The starting design was a nanobody set against a group of strands and loops in a nitrate reductase from Hyphomicrobiales incertae sedis. All structures and effects described here came from computation, not from experiment.

The target sequence, possibly a single domain of the protein: MGLFSLGRRREPRNAELSRRIAAEVRTLLELAEEDAVSISQIDCGDAACAGGAETIILVMRKGQRTKAAKIPKAMHLVEDGDIEAGLKVLR

The starting nanobody: QVQLVESGGGLVQAGGSLRLSCAASGSTISNDLVGWYRQAPGKQRELVAAINSRGGTIYADSVKGRFTLSRDNAKNTVYLQMNSLKPEDTAVYYCNVIGSEQYWGQGTQVTVSS

The predicted pose of the binder on its target:
């Protein structure tokens, strides 16, 4: 009975979340294939950040200085609006 | 006006240790997110370790258990203690500070020989 349940859903992993955020960043910034995006999460230790963590976005364009943004939310709480706001420092 | 000065890099044998310093001038960084990143020739810059204002830390899997990050707010400095160094740790190490504004240092070279 349990093995036939196709509706069971796994919680998103940080790897899946980071991939999704990175894809959105690449699209919005129109990054080339040789450009790189790295997404990381760092623990805040309490309620100082939403979800107890903050998300770091690193954008590495060939021949340009590396740019970074910080979103004071755990990855699973990051919304499109947060990414768009961070883009201003990443362009 | 804020400047970040990385120091402590150099040439060391595999298995050795180095301590990197990121000293800030022109502004207090005690409330900021401070990170160490590294870039080896031909590779992308990657996060090594970061410490936030609440003392939370993150480490890359490749350095966990070998590297320790600490903050000395009285000296406005963040340290990266690197133990059990491997040739694969060879890179330029950059300090990054994110607060009300964002700053990068110019980098310090770490070379680990076998």
């Amino acid at each position: 009975m349990g093995l036939f349940s196709l509706g069971r859903r796994r919680e998103p992993r940080n790897a899946e979340l980071s991939r999704r955020i990175a894809a959105e960043v690449r699209t919005l910034l129109e990054l080339a294939e040789e450009d790189a995006v790295s997404i990381s999460q760092i623990d805040c230790g309490d309620a100082a950040c939403a979800g107890g963590a903050e998300t770091i976005i690193l954008v590495m364009r060939k021949g340009q200085r590396t740019k970074a943004a910080k979103i004071p939310k755990a990855m699973h709480l990051v919304e499109d609006g947060d990414i768009e706001a961070g883009l201003k420092v990443l362009r | 006006q804020v400047q970040l000065v990385e120091s402590g890099g150099g040439l060391v044998q595999a298995g050795g240790s180095l301590r990197l310093s990121c000293a800030a001038s022109g502004s207090t960084i005690s409330n900021d997110l401070v990170g160490w990143y590294r870039q080896a020739p031909g590779k992308q810059r990657e996060l090594v370790a970061a410490i936030n204002s609440r003392g939370g830390t993150i480490y890359a899997d490749s350095v966990k258990g070998r590297f320790t990050l600490s903050r000395d707010n009285a000296k406005n400095t963040v340290y990266l203690q690197m133990n059990s160094l491997k040739p694969e740790d060879t890179a330029v190490y950059y300090c990054n500070v994110i607060g009300s504004e964002q700053y990068w240092g110019q980098g310090t070279q770490v070379t680990v020989s076998s």

Numbering runs sequentially along each chain, without an antibody scheme. In CDR1, Leu33 lay against target Ile42, Ile56 and Lys70. In CDR2, Asn52 and Ile58 gathered around target Ile42, while Arg54 formed a salt bridge with target Asp46. CDR3 met target Ala68 through Ile98 and Gln102. The framework took part too, with Tyr37, Arg45 and Trp104 between them covering target Leu58 and Thr66.

The first mutation, N52H in CDR2, greatly improved predicted binding. The asparagine had rested on target Ile42 and hydrogen-bonded to the backbone of Asp43. Histidine kept the Ile42 contact, reached target Cys44 and exchanged the backbone bond for one to target Glu54. Its ring can both pack and donate a hydrogen bond, which probably suited a spot where nonpolar and acidic side chains meet. This variant became the baseline.

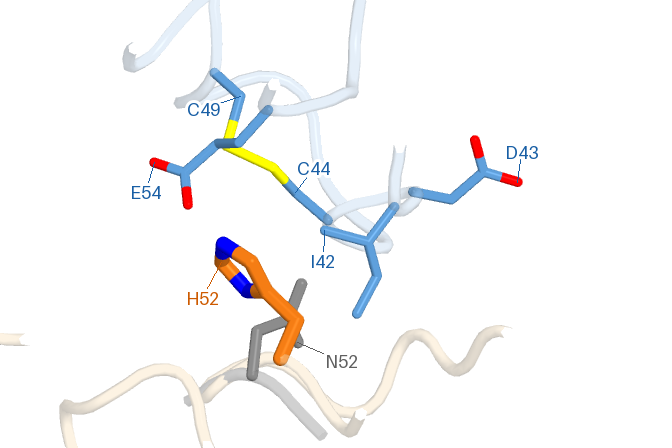
N52H beside target Ile42, Asp43, Cys44 and Glu54, with the old side chain gray, the new one orange and target residues blue. Each close-up shows one of several predicted models, with close polar atoms joined by dashes; the text follows the consensus of the predictions, so the two can differ.

N96A, in CDR3, came out far behind in the prediction. Asn96 had only grazed target Ala68, and alanine made no lasting contact with the target. So small a change in contacts did not explain so large a loss. Asparagine stayed.

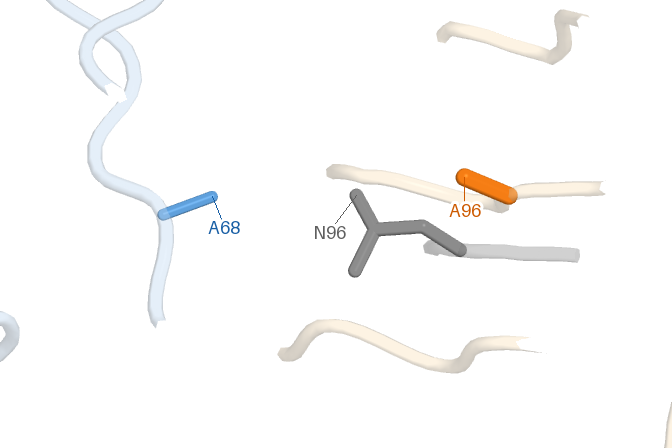
N96A shown with target Ala68.

With Q102V, also in CDR3, predicted binding improved. In the baseline, the glutamine had only brushed target Thr66, Lys67 and Ala68, whereas valine settled against Thr66. The pose shifted as well: binder Gln44 gained a hydrogen bond to the backbone of target Asp35, and binder Arg45 moved from target Thr66 to Met60, although binder Leu33 left target Lys70. A compact nonpolar side chain may have let the nanobody seat itself better. Val102 joined His52 in the baseline.

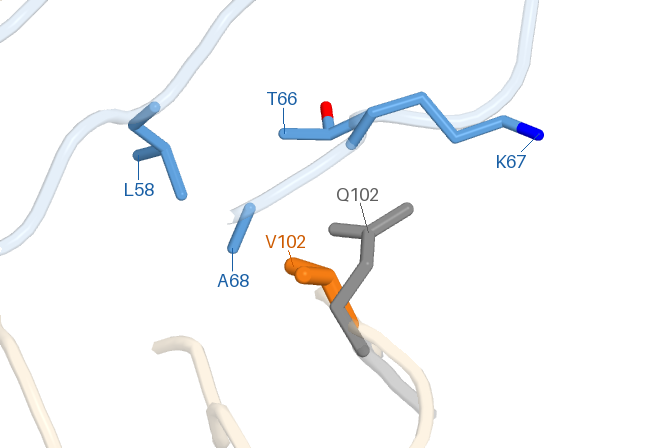
Q102V near target Thr66, Lys67 and Ala68, with the old binder laid onto the new pose.

The CDR2 mutation T57P reduced predicted binding and was dropped. Threonine had lightly touched target Ile42, and proline held no steady contact. Nearby, binder His52 lost both its packing against target Cys44 and its hydrogen bond to Glu54. Proline restricts the backbone, so it may have disturbed the shape that positioned the histidine.

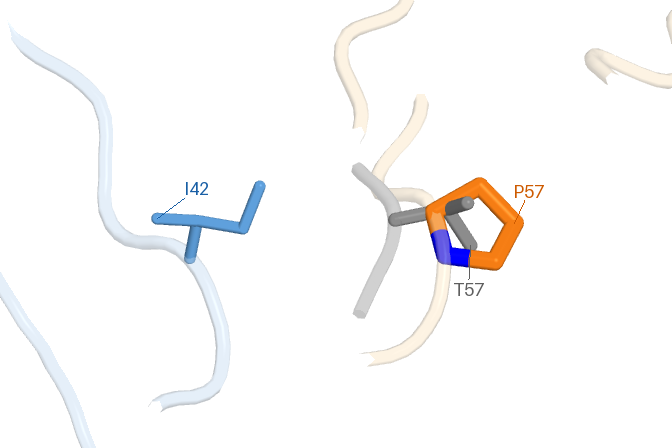
T57P shown with target Ile42.

N96D came out behind the baseline in the prediction. Asparagine and aspartate both sat at the very edge of contact with target Leu58, so the contacts offered no explanation. Because the two are nearly the same shape, the added negative charge was a plausible cause.

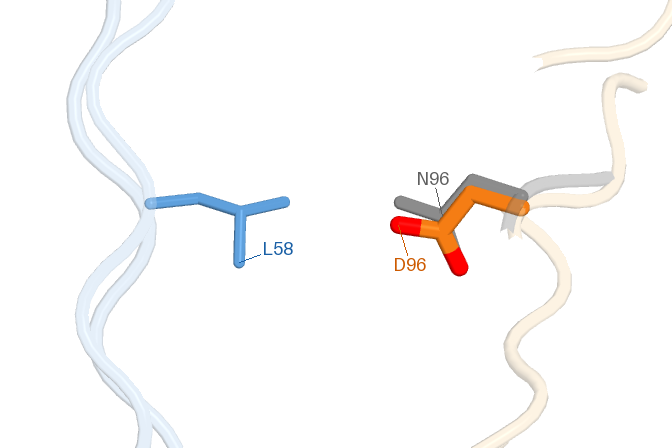
N96D next to target Leu58.

Predicted binding was essentially unchanged by E101Q in CDR3. Glutamate had formed a salt bridge with target Arg65, and glutamine hydrogen-bonded to the same residue. A neutral polar partner apparently served this loop arginine about as well as a charged one. The baseline kept Glu101.

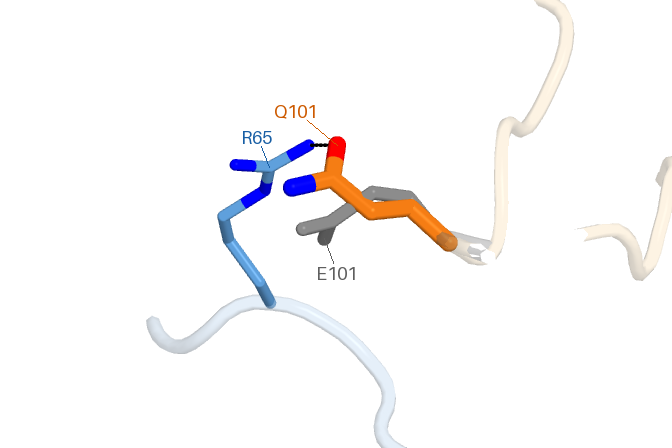
E101Q with target Arg65.

V102D sharply reduced predicted binding. Where valine had packed against target Thr66, aspartate only skimmed Thr66 and Lys67. The pose moved, undoing framework contacts that had arrived with valine: binder Gln44 lost its bond to target Asp35, and binder Arg45 went back from target Met60 to Thr66. A carboxylate is costly to pull out of water, and this one found no salt bridge in return, which may account for the loss.

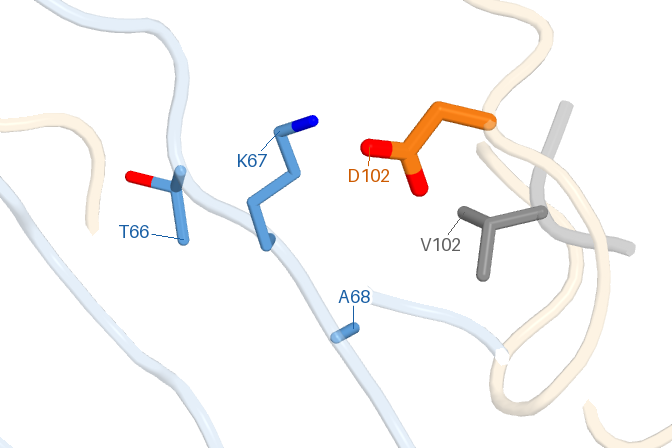
V102D near target Thr66, Lys67 and Ala68, with the old binder superimposed on the new pose.

The I58L variant, in CDR2, came out about level in the prediction and was not adopted. Both isomers leaned on target Ile42, suggesting that either branching pattern could supply this nonpolar contact. Binder Trp104 lost its packing against target Leu58, at no evident cost.

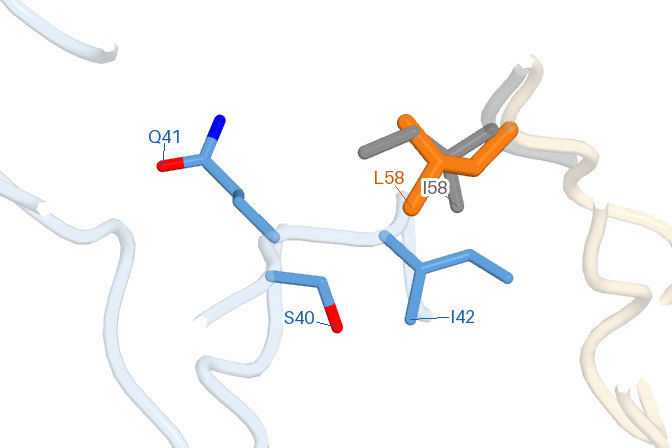
I58L alongside target Ser40, Gln41 and Ile42.

R54F, in the same loop, fell behind in the prediction. Arginine had lain along target Cys44, Gly45 and Asp46 and paired with the aspartate's charge. Phenylalanine still covered Gly45 and Asp46 but could not make the salt bridge, and binder His52 also lost touch with target Cys44. This acidic loop seemed to prefer a positive partner to an aromatic one.

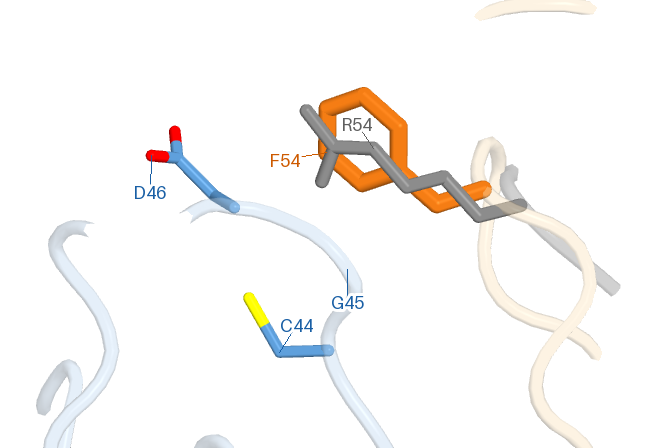
R54F against target Cys44, Gly45 and Asp46.

Predicted binding was greatly reduced by H52V. Valine preserved the contact with target Ile42 but gave up the histidine's packing on Cys44 and its hydrogen bond to Glu54. A short hydrocarbon side chain could apparently do only part of the job here.

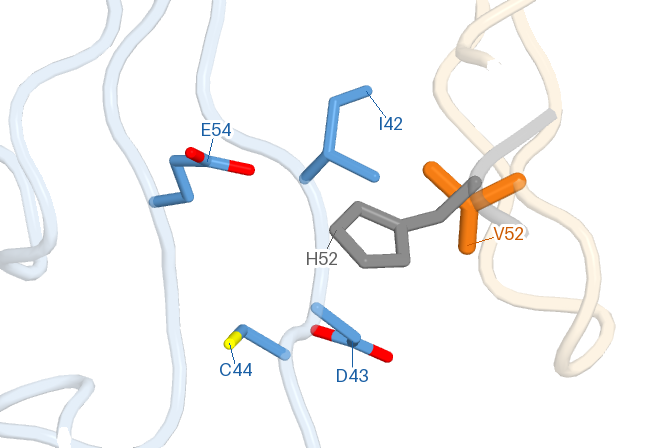
H52V among target Ile42, Asp43, Cys44 and Glu54.

N96Y left predicted binding about where it was, and asparagine was retained. Despite its size, tyrosine made only the same faint contact with target Leu58. Elsewhere, binder Tyr37 gained a hydrogen bond to target Ser38 and binder Ile98 reached target Ala68, while binder Gln44 and Arg45 lost their hold on target Asp35, Ala36 and Met60. These gains and losses may have cancelled.

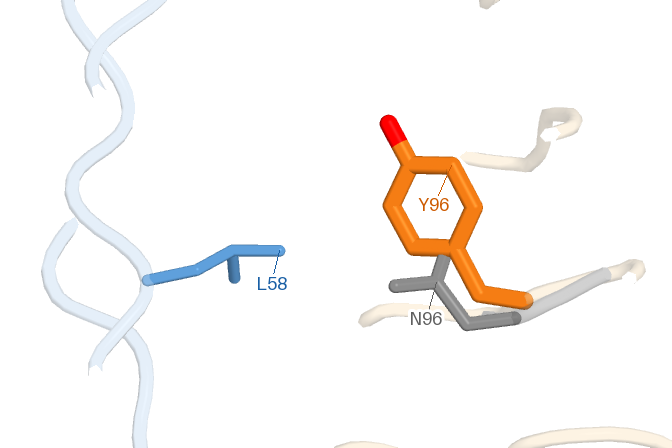
N96Y next to target Leu58.

L33I, in CDR1, came out ahead in the prediction. Leucine had touched target Ile42 and Ile56, while isoleucine packed against Ile56 alone, and a backbone hydrogen bond from binder Ile98 to target Lys70 disappeared. These contacts did not explain the gain, though the beta-branched side chain may have fitted its surroundings more comfortably. Ile33 was carried forward with His52 and Val102.

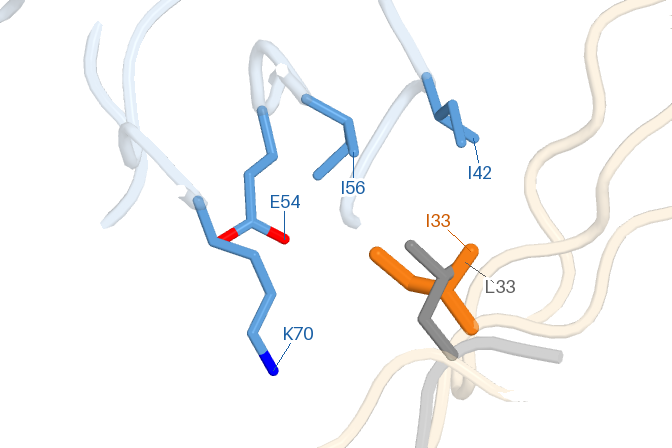
L33I with target Ile42, Glu54, Ile56 and Lys70.

Against this new baseline, V102M reduced predicted binding. Valine had been resting on target Thr66 and Ala68, and methionine lay on Lys67 and Ala68 instead. Some contacts appeared, including a hydrogen bond from binder Trp104 to the backbone of target Thr66, but binder Ile98 left target Leu58 and binder Glu101 lost its salt bridge with target Arg65. Nonpolar character alone seemed insufficient, and valine's compact shape probably mattered too.

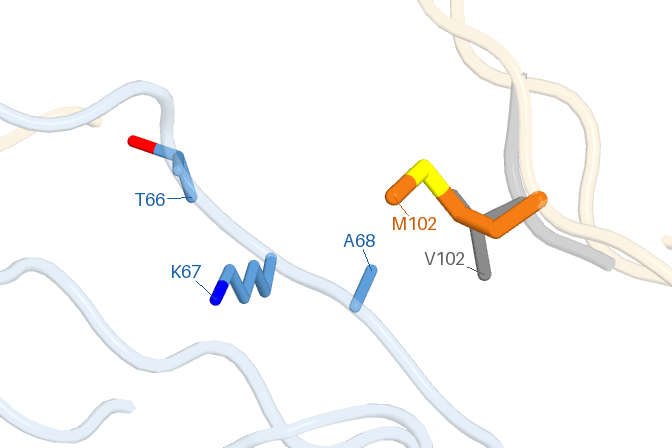
V102M near target Thr66, Lys67 and Ala68, with the old binder overlaid on the new pose.

G99E made no appreciable difference to predicted binding. Glycine and glutamate alike scarcely reached target Lys70 from this CDR3 position. Having opposite charges close together did not produce a salt bridge, and the baseline kept its glycine.

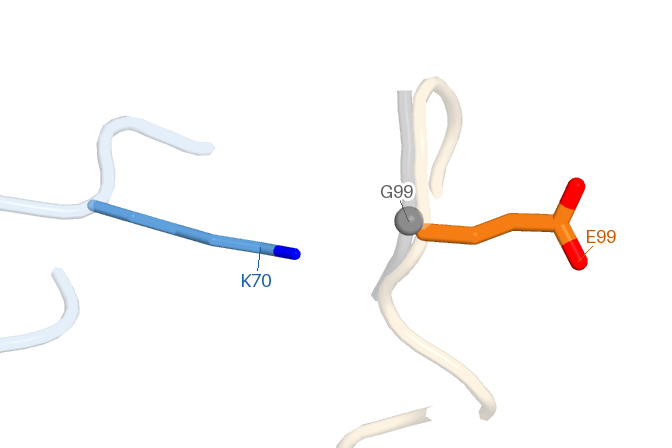
G99E shown with target Lys70.

The G56R variant, in CDR2, came out behind in the prediction. Glycine had been in marginal contact with target Ile42 and Asp43, and the new arginine packed against Asp43. However, binder Arg54 lost its packing along target Cys44, Gly45 and Asp46. The two arginines may have crowded or repelled each other, making the new contact a poor trade.

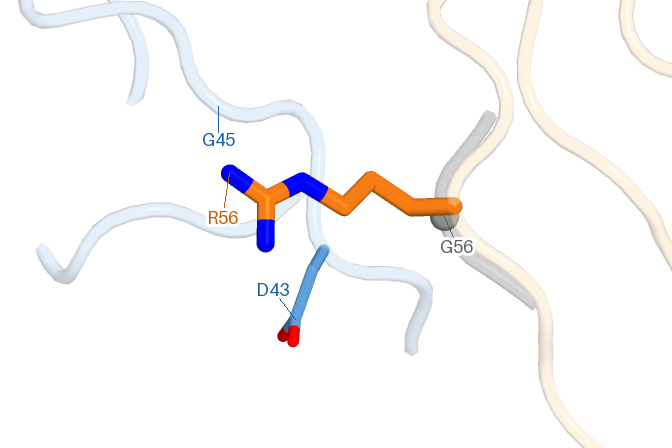
G56R beside target Asp43 and Gly45.

With H52Y, predicted binding dropped steeply. Tyrosine covered target Ile42 and Cys44 as histidine had, but made no hydrogen bond to Glu54, and binder Arg54 lost packing against target Cys44 and Asp46. An aromatic ring alone was apparently not enough, perhaps because the larger side chain put its hydroxyl in an unhelpful place.

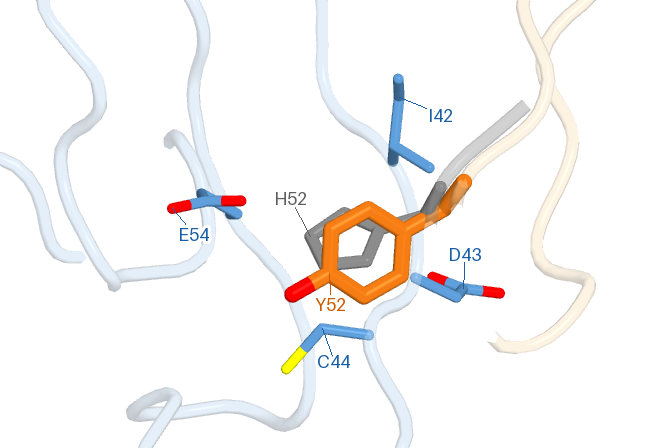
H52Y with target Ile42, Asp43, Cys44 and Glu54.

A50G, in CDR2, left predicted binding effectively unchanged. Alanine had made a glancing contact with target Ile42, and glycine had no consistent one. The methyl group seemed to contribute little, but removing it brought no benefit, so it stayed.

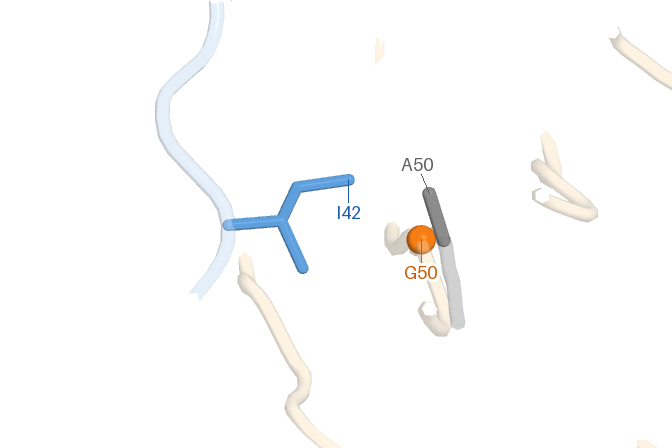
A50G shown with target Ile42.

H52M landed far behind the baseline in the prediction. Methionine held on to target Ile42 but not to Cys44 or Glu54, and binder Arg54 again lost packing on target Cys44 and Asp46. Asparagine, valine, tyrosine and methionine all lacked the hydrogen bond to target Glu54, which made it a likely part of histidine's advantage.

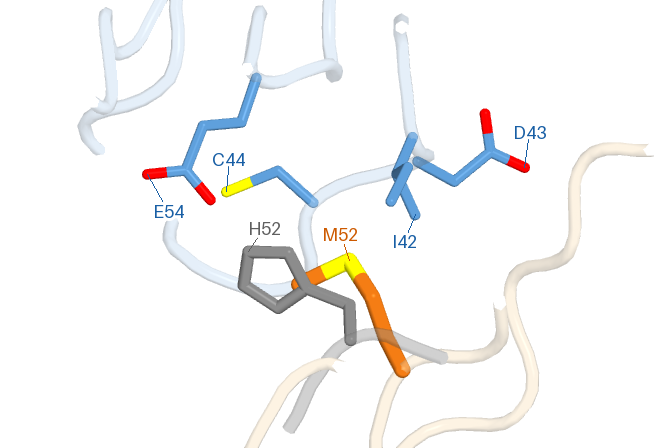
H52M amid target Ile42, Asp43, Cys44 and Glu54.

The best design overall was L33I+N52H+Q102V. It came out far ahead of the starting nanobody in the prediction, and its interface was modelled with confidence.

Its sequence: QVQLVESGGGLVQAGGSLRLSCAASGSTISNDIVGWYRQAPGKQRELVAAIHSRGGTIYADSVKGRFTLSRDNAKNTVYLQMNSLKPEDTAVYYCNVIGSEVYWGQGTQVTVSS

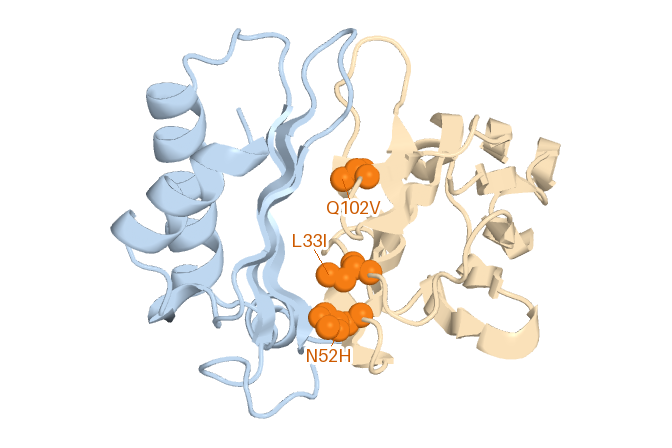
The whole final complex, with the target pale blue, the binder pale orange and the side chains changed by L33I+N52H+Q102V as orange spheres.

Above all, the predictions favored a CDR2 matched to the patch around target Ile42 and its acidic neighbors. That meant histidine at binder position 52, packing on target Ile42 and Cys44 while bonding to Glu54, and arginine at binder position 54 to pair with target Asp46. Binder position 58 accepted either isoleucine or leucine. Beta-branched nonpolar side chains did best at two other binder positions: isoleucine at 33, against target Ile56, and valine at 102, against target Thr66 and Ala68. Either glutamate or glutamine at binder position 101 could engage target Arg65. The binder's Tyr37, Gln44, Arg45, Ile98 and Trp104 completed the interface over target Ala36, Leu58, Met60, Thr66 and Lys70, though no alternatives to them were tried.

The changes to avoid in the binder, according to the predictions, were replacing His52, trading Arg54 for phenylalanine, and putting an acidic or longer side chain at 102. Positions that hardly touched the target also called for care, since arginine at 56, proline at 57 and alanine or aspartate at 96 all reduced predicted binding.